# Reading the interface between a minibinder and a barstar domain protein

The target was a barstar (barnase inhibitor) domain-containing protein.

Target sequence: MTYGSRPGNLPGFMNDPNDDDGSQVVKLDHAESRELEALSLNRFPPTVSAGLDWDSAVYDERRSWGDEDDWAKIAADLLTPYVSEGRRVAVFWGDLRVPTVTIPAETAVRHARKLLSMEPHFWIYPLGGPVLIECLMDGQVTVAPIPSG

Starting binder: MKELKPYVKKQEDGTVLLSTSKKGLDKGMALAVNYTEEEAKQLLEDAIEDAKENGFTTPNEQINYVSRLLYTIKRENQ

All structures and binding effects described here were predicted by computation, and none was measured.

## Along the binder's third helix

The first design combined Asn60Leu and Leu69Ala, and was computed to bind more weakly than the start. Binder Asn60 had rested on target Pro46, and binder Leu69 on target Met1 and Leu96. The mutant could not be placed reliably, so its contacts offered no explanation.

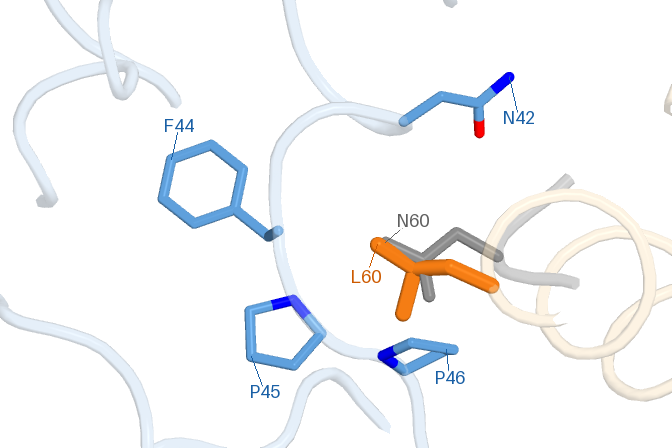
Asn60Leu, with the old side chain gray, the new one orange, and target Asn42, Phe44, Pro45 and Pro46 blue. The close-ups each come from a single predicted structure, whose polar contacts are dashed; some don't hold up in repeat predictions, and the text doesn't count them.

For Arg75Gln with Glu76Asn, predicted binding moved in no clear direction. The binder gave up salt bridges to target Glu119 and Arg97, while its new Asn76 hydrogen-bonded to that arginine. Those charge pairs therefore seemed dispensable here. The start remained the running best.

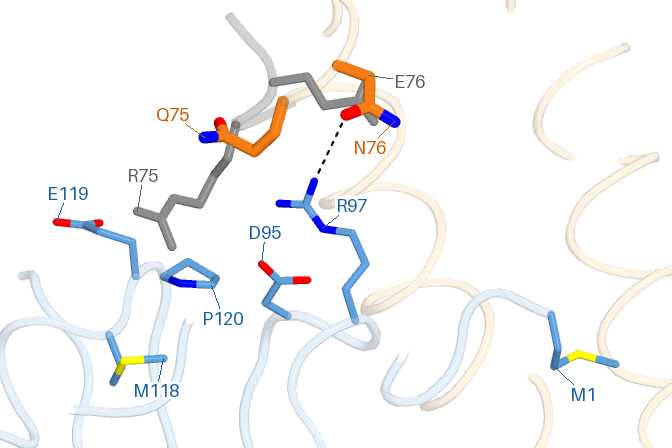
Arg75Gln and Glu76Asn near target Asp95, Arg97 and Glu119.

Next came Tyr65Arg and Glu76Lys, which hurt predicted binding. Binder Tyr65 had lain against target Leu96, and binder Glu76 had paired with target Arg97. A lysine might repel that arginine, but without a trustworthy model of the complex this remained a guess.

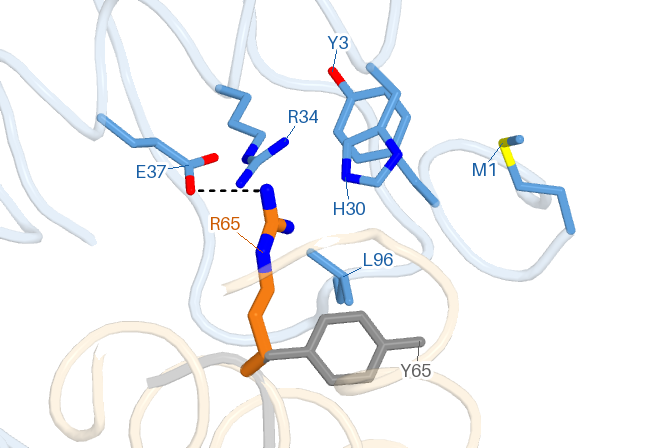
Tyr65Arg near target Arg34, Glu37 and Leu96.

## The binder's loops and central helical face

When Phe56Tyr and Asn64Ile were tried, modelled binding rose sharply. In a binder loop, Phe56 had leaned on target His30 and Arg34. Tyrosine kept the Arg34 contact and, with its added hydroxyl, hydrogen-bonded to target His30 and Glu37. On the third helix, Asn64 had only grazed target Leu41, Asn42 and Pro46, whereas isoleucine packed against them, plausibly suiting this largely nonpolar patch. Neither mutation was tested alone, and both were carried forward in the new running best.

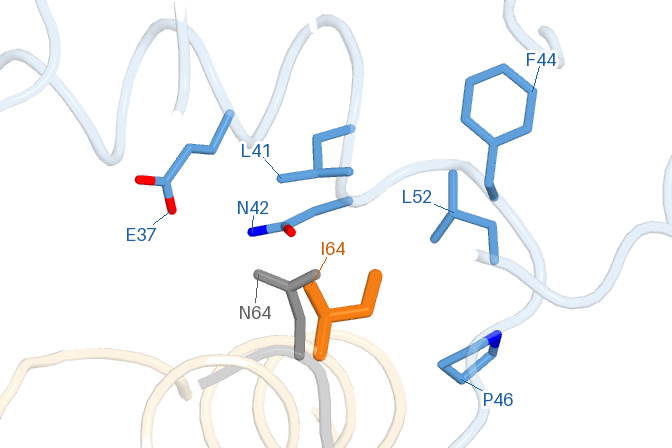
Asn64Ile near target Leu41, Asn42, Pro46 and Leu52.

With Tyr71Phe and Arg75Tyr, the binder was predicted to grip less well. Both third-helix positions had engaged target Glu119, Tyr71 through a hydrogen bond and Arg75 through a salt bridge. Phe71 could only pack against it, and Tyr75 merely brushed target Arg97. Since the salt bridge had seemed dispensable earlier, losing both polar partners together may have been the problem.

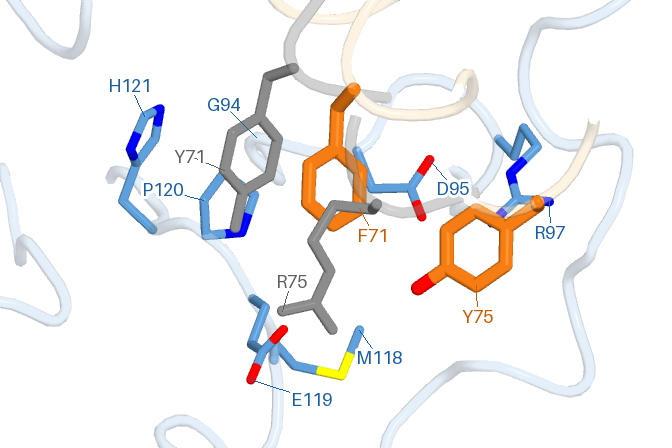
Tyr71Phe and Arg75Tyr near target Asp95, Arg97 and Glu119.

The prediction for Ile64His with Arg68Asp was a large loss. Binder His64 kept its packing and added hydrogen bonds to the target backbone. Binder Arg68, in mid-helix, had formed a salt bridge with target Glu37, bonded to the backbone of target Trp93 and lain against target Leu96 and Trp123. The short, negative aspartate made only glancing contacts, so it looked the likelier cause.

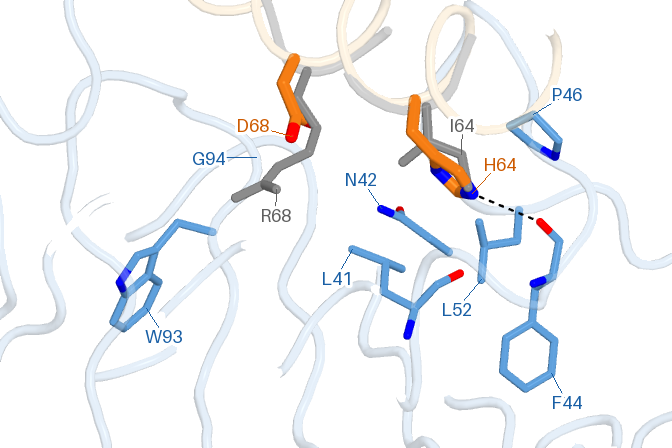
Ile64His and Arg68Asp near target Leu41, Phe44, Pro46 and Trp93.

Weaker binding was computed for Arg68Leu with Tyr71Arg. Binder Leu68 still packed against target Trp123 but could not make arginine's polar bonds. Binder Arg71 scarcely engaged the surface around target Gly94 and His121 that the tyrosine ring had covered. Either change could have contributed.

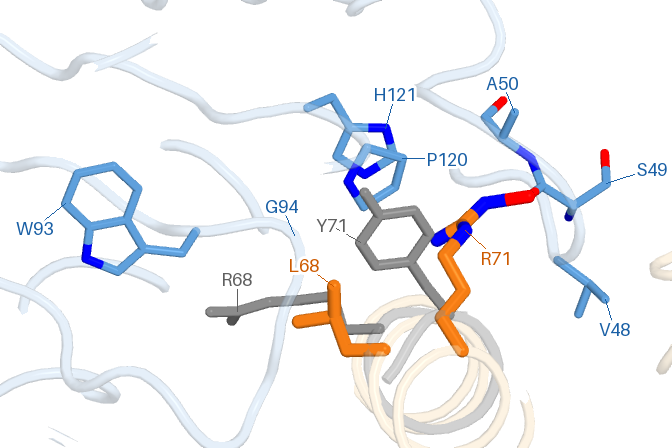
Arg68Leu and Tyr71Arg near target Trp93, Gly94 and His121.

## Around the target's Pro46 and Val48 loop

For Thr20Phe with Met29Phe, both in binder loops, predicted binding stayed about level. Both rings settled on target Val48, but the backbone hydrogen bond between that valine and binder residue 29 disappeared. Extra aromatic bulk apparently brought no net benefit, and neither mutation was kept.

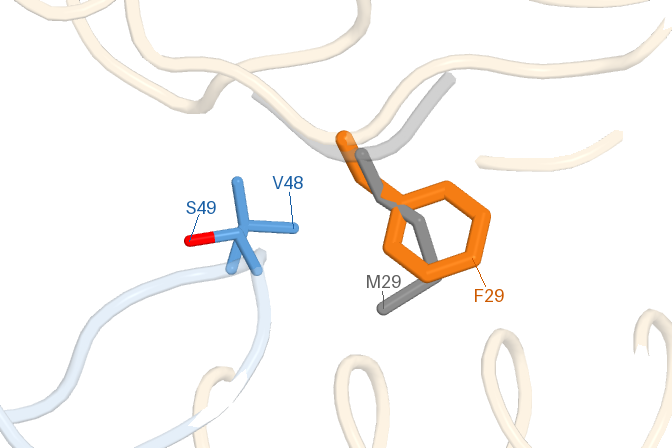
Met29Phe near target Val48 and Ser49.

Next came Gly24Gln and Ile63Ala, which helped predicted binding. In the binder's first helix, Gly24 had made no lasting contact, whereas glutamine hydrogen-bonded to target Asp53 and the backbone of target Pro46. On the third helix, the smaller Ala63 stayed against Pro46 but let go of target Thr47. Packing on target Val48 passed from binder Thr20 to Ser19 and Ser67, and binder Met29 lost its backbone bond there. The new bonds, the reduced bulk or both may have helped. This design became the running best.

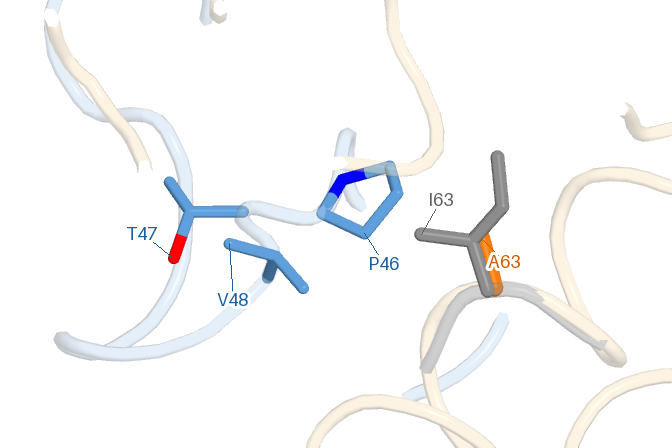
Ile63Ala near target Pro46, Thr47 and Val48.

When Tyr56Glu and Asn60Trp were tried, modelled binding dropped steeply. Binder Glu56 lost the tyrosine's hydrogen bonds and put a negative charge beside target Glu37. Binder Asn60 had by then been bonding to the backbone of target Asn42 and Phe44; tryptophan instead spread across target Arg43 to Pro46. That broader packing apparently could not offset the repulsion and missing bonds.

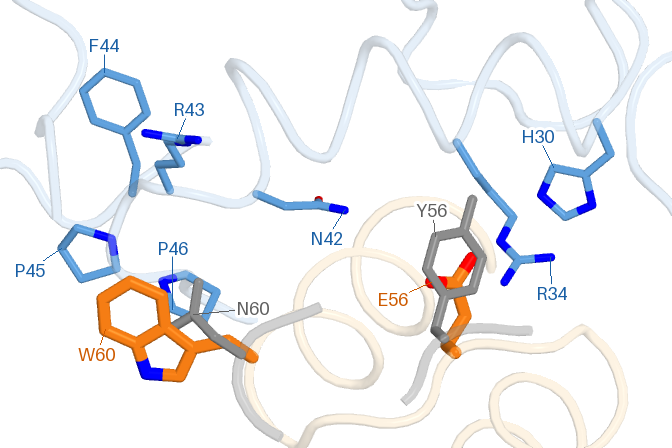
Tyr56Glu and Asn60Trp near target His30, Arg34 and Asn42 through Pro46.

With Asn60Ile and Ser67Asn, the binder was expected to hold on far more weakly. Isoleucine's side chain could not make Asn60's hydrogen bonds and hardly reached the target. Binder Asn67 traded serine's packing on target Val48 for a bond to the backbone of target Thr47. Every replacement of Asn60 had accompanied a loss, suggesting that its small amide mattered, though each came with another mutation.

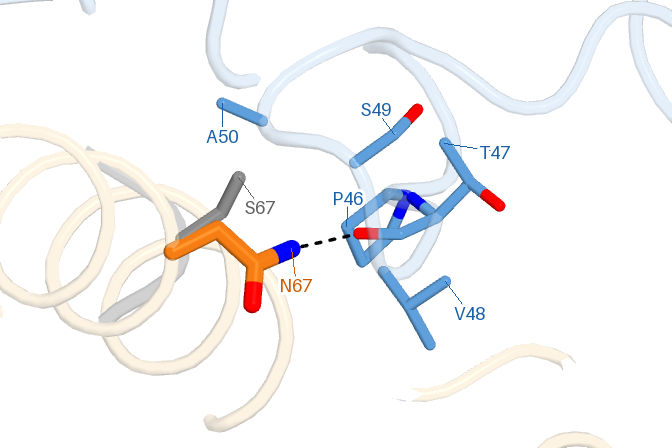
Ser67Asn near target Thr47, Val48 and Ser49.

## The binder's N-terminal half and third helix

The prediction for Met29Phe with Arg68Lys was a large loss. Binder residue 29 only skimmed the target before and after. Binder Lys68 kept the positive charge and the contact with target Leu96, but lost the bonds to target Glu37 and Trp93. Met29Phe had been tolerated in an earlier pair, so suspicion fell on lysine, which lacks arginine's flat fan of hydrogen-bond donors.

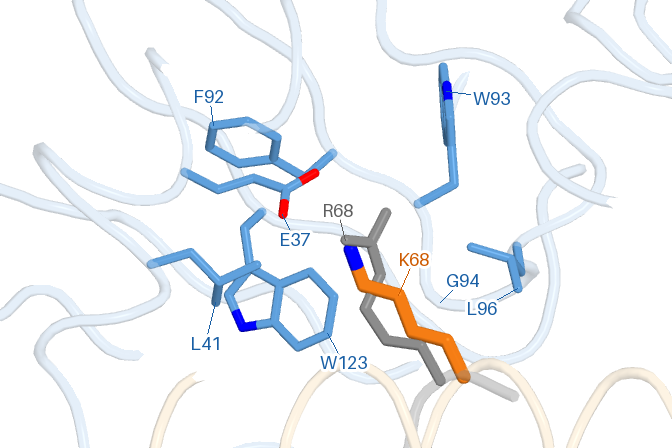
Arg68Lys near target Glu37, Trp93, Leu96 and Trp123.

Much weaker binding was computed for Leu18Phe with Lys27Phe. On the binder's second strand, Phe18 met target Val48 more fully than leucine had. In the first helix, Phe27 lost lysine's faint contact with target Asp55, while elsewhere binder Arg68 slipped off target Leu41. These modest changes did not explain so large a drop.

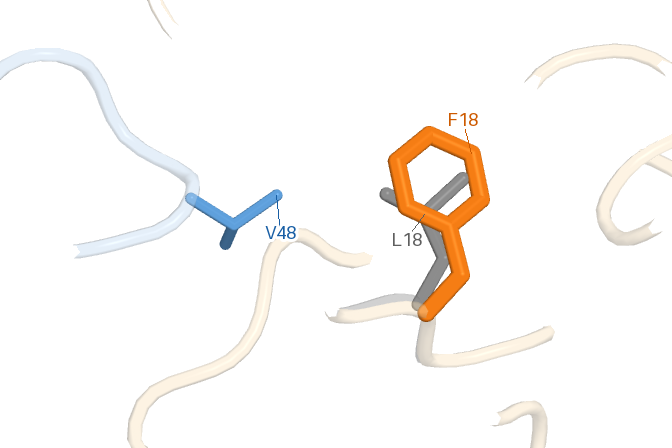
Leu18Phe beside target Val48.

For Ile64Asp with Arg75His, predicted binding went down. Binder Asp64 still touched target Leu41 and Pro46, but brought a negative charge onto that nonpolar patch and close to target Glu37, probably at a cost. Binder His75 rested on target Glu119 without arginine's salt bridge.

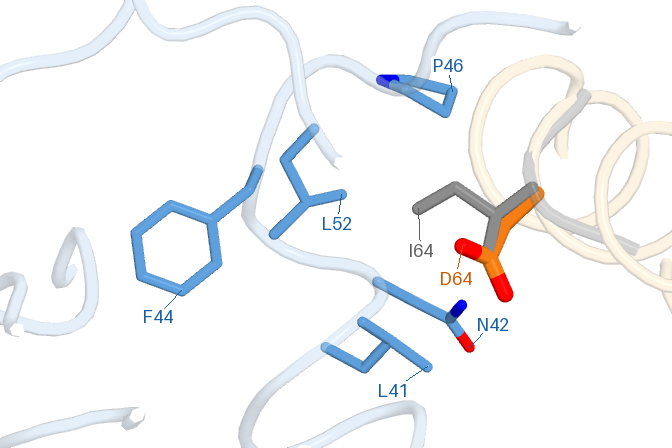
Ile64Asp near target Leu41, Pro46 and Leu52.

Then came Ile64Arg and Arg75Pro, which badly hurt predicted binding. Binder Arg64 reached target Trp123 and the backbone of target Gly51, but abandoned target Asn42, Pro46 and Leu52. Binder Pro75 made no lasting contact and, lacking a backbone amide hydrogen, may also have disturbed its helix.

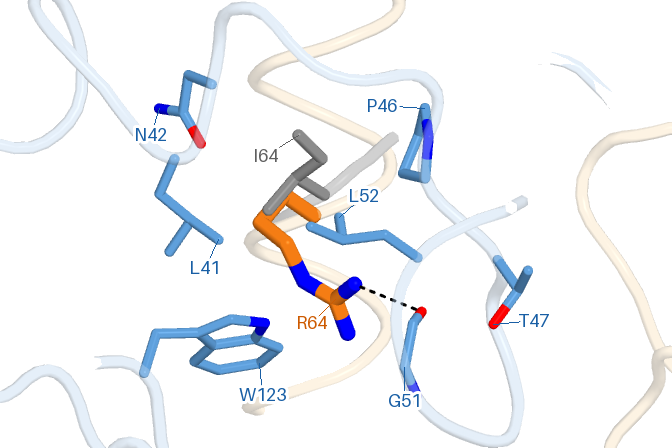
Ile64Arg near target Leu41, Pro46, Gly51 and Trp123.

When Arg68Met and Leu69Ile were tried, modelled binding fell sharply. Binder Met68 preserved packing on target Leu96 and Trp123 without the bonds to target Glu37 and Trp93, and binder Ile69 largely withdrew from that leucine. Nonpolar contact alone again seemed insufficient at position 68.

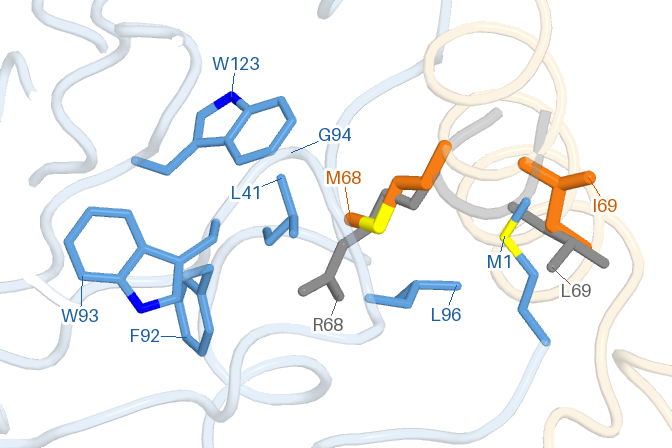
Arg68Met and Leu69Ile near target Trp93, Leu96 and Trp123.

With Asn54His and Arg68Trp, the predicted grip was far weaker. Asn54, in the binder's second helix, had contacted target His30 and Arg34; histidine met target Met1 instead. Binder Trp68 lay on target Asp95 and Arg97, away from arginine's partners. The whole binder shifted, perhaps to accommodate the large ring, and its Gln24 lost its hydrogen bonds to the target.

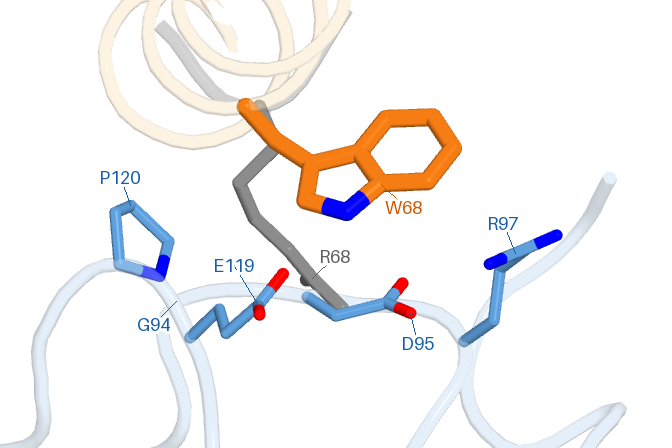
Arg68Trp near target Gly94, Asp95 and Arg97, with the old binder overlaid on the new pose.

## What this target wants from a binder

The best design overall carried Gly24Gln, Phe56Tyr, Ile63Ala and Asn64Ile. It was predicted to bind far better than the start, with a confidently modelled interface.

Final binder: MKELKPYVKKQEDGTVLLSTSKKQLDKGMALAVNYTEEEAKQLLEDAIEDAKENGYTTPNEQAIYVSRLLYTIKRENQ

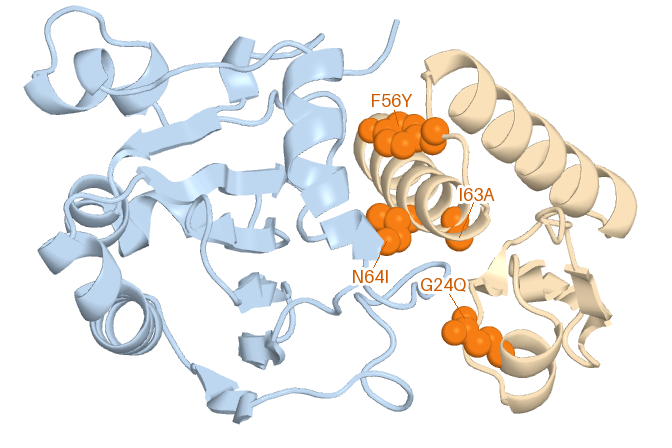
The final complex, with the target pale blue, the binder pale orange and side chains that differ from the start as orange spheres.

Because mutations came in pairs, preferences at single positions remained inferences. The predictions most consistently favored arginine at binder position 68, where it joined target Glu37 and the Trp93 backbone while packing among nonpolar residues. They also favored a nonpolar isoleucine at 64 against target Leu41 and Pro46, and a tyrosine at 56 able to bond to target His30 and Glu37.

Around that core, the favored binder had amides at 24 and 60 bonding to the target's backbone, a small alanine at 63, and leucine at 69 and tyrosine at 71 covering the target's Gly94 to Leu96 loop. The salt bridges from binder positions 75 and 76 appeared less important, at least in the starting design.

The predictions argued against replacing binder Arg68, even with lysine, and against a charged residue at 64, an acid near target Glu37, hydrophobic replacements for binder Asn60, or proline in the third helix.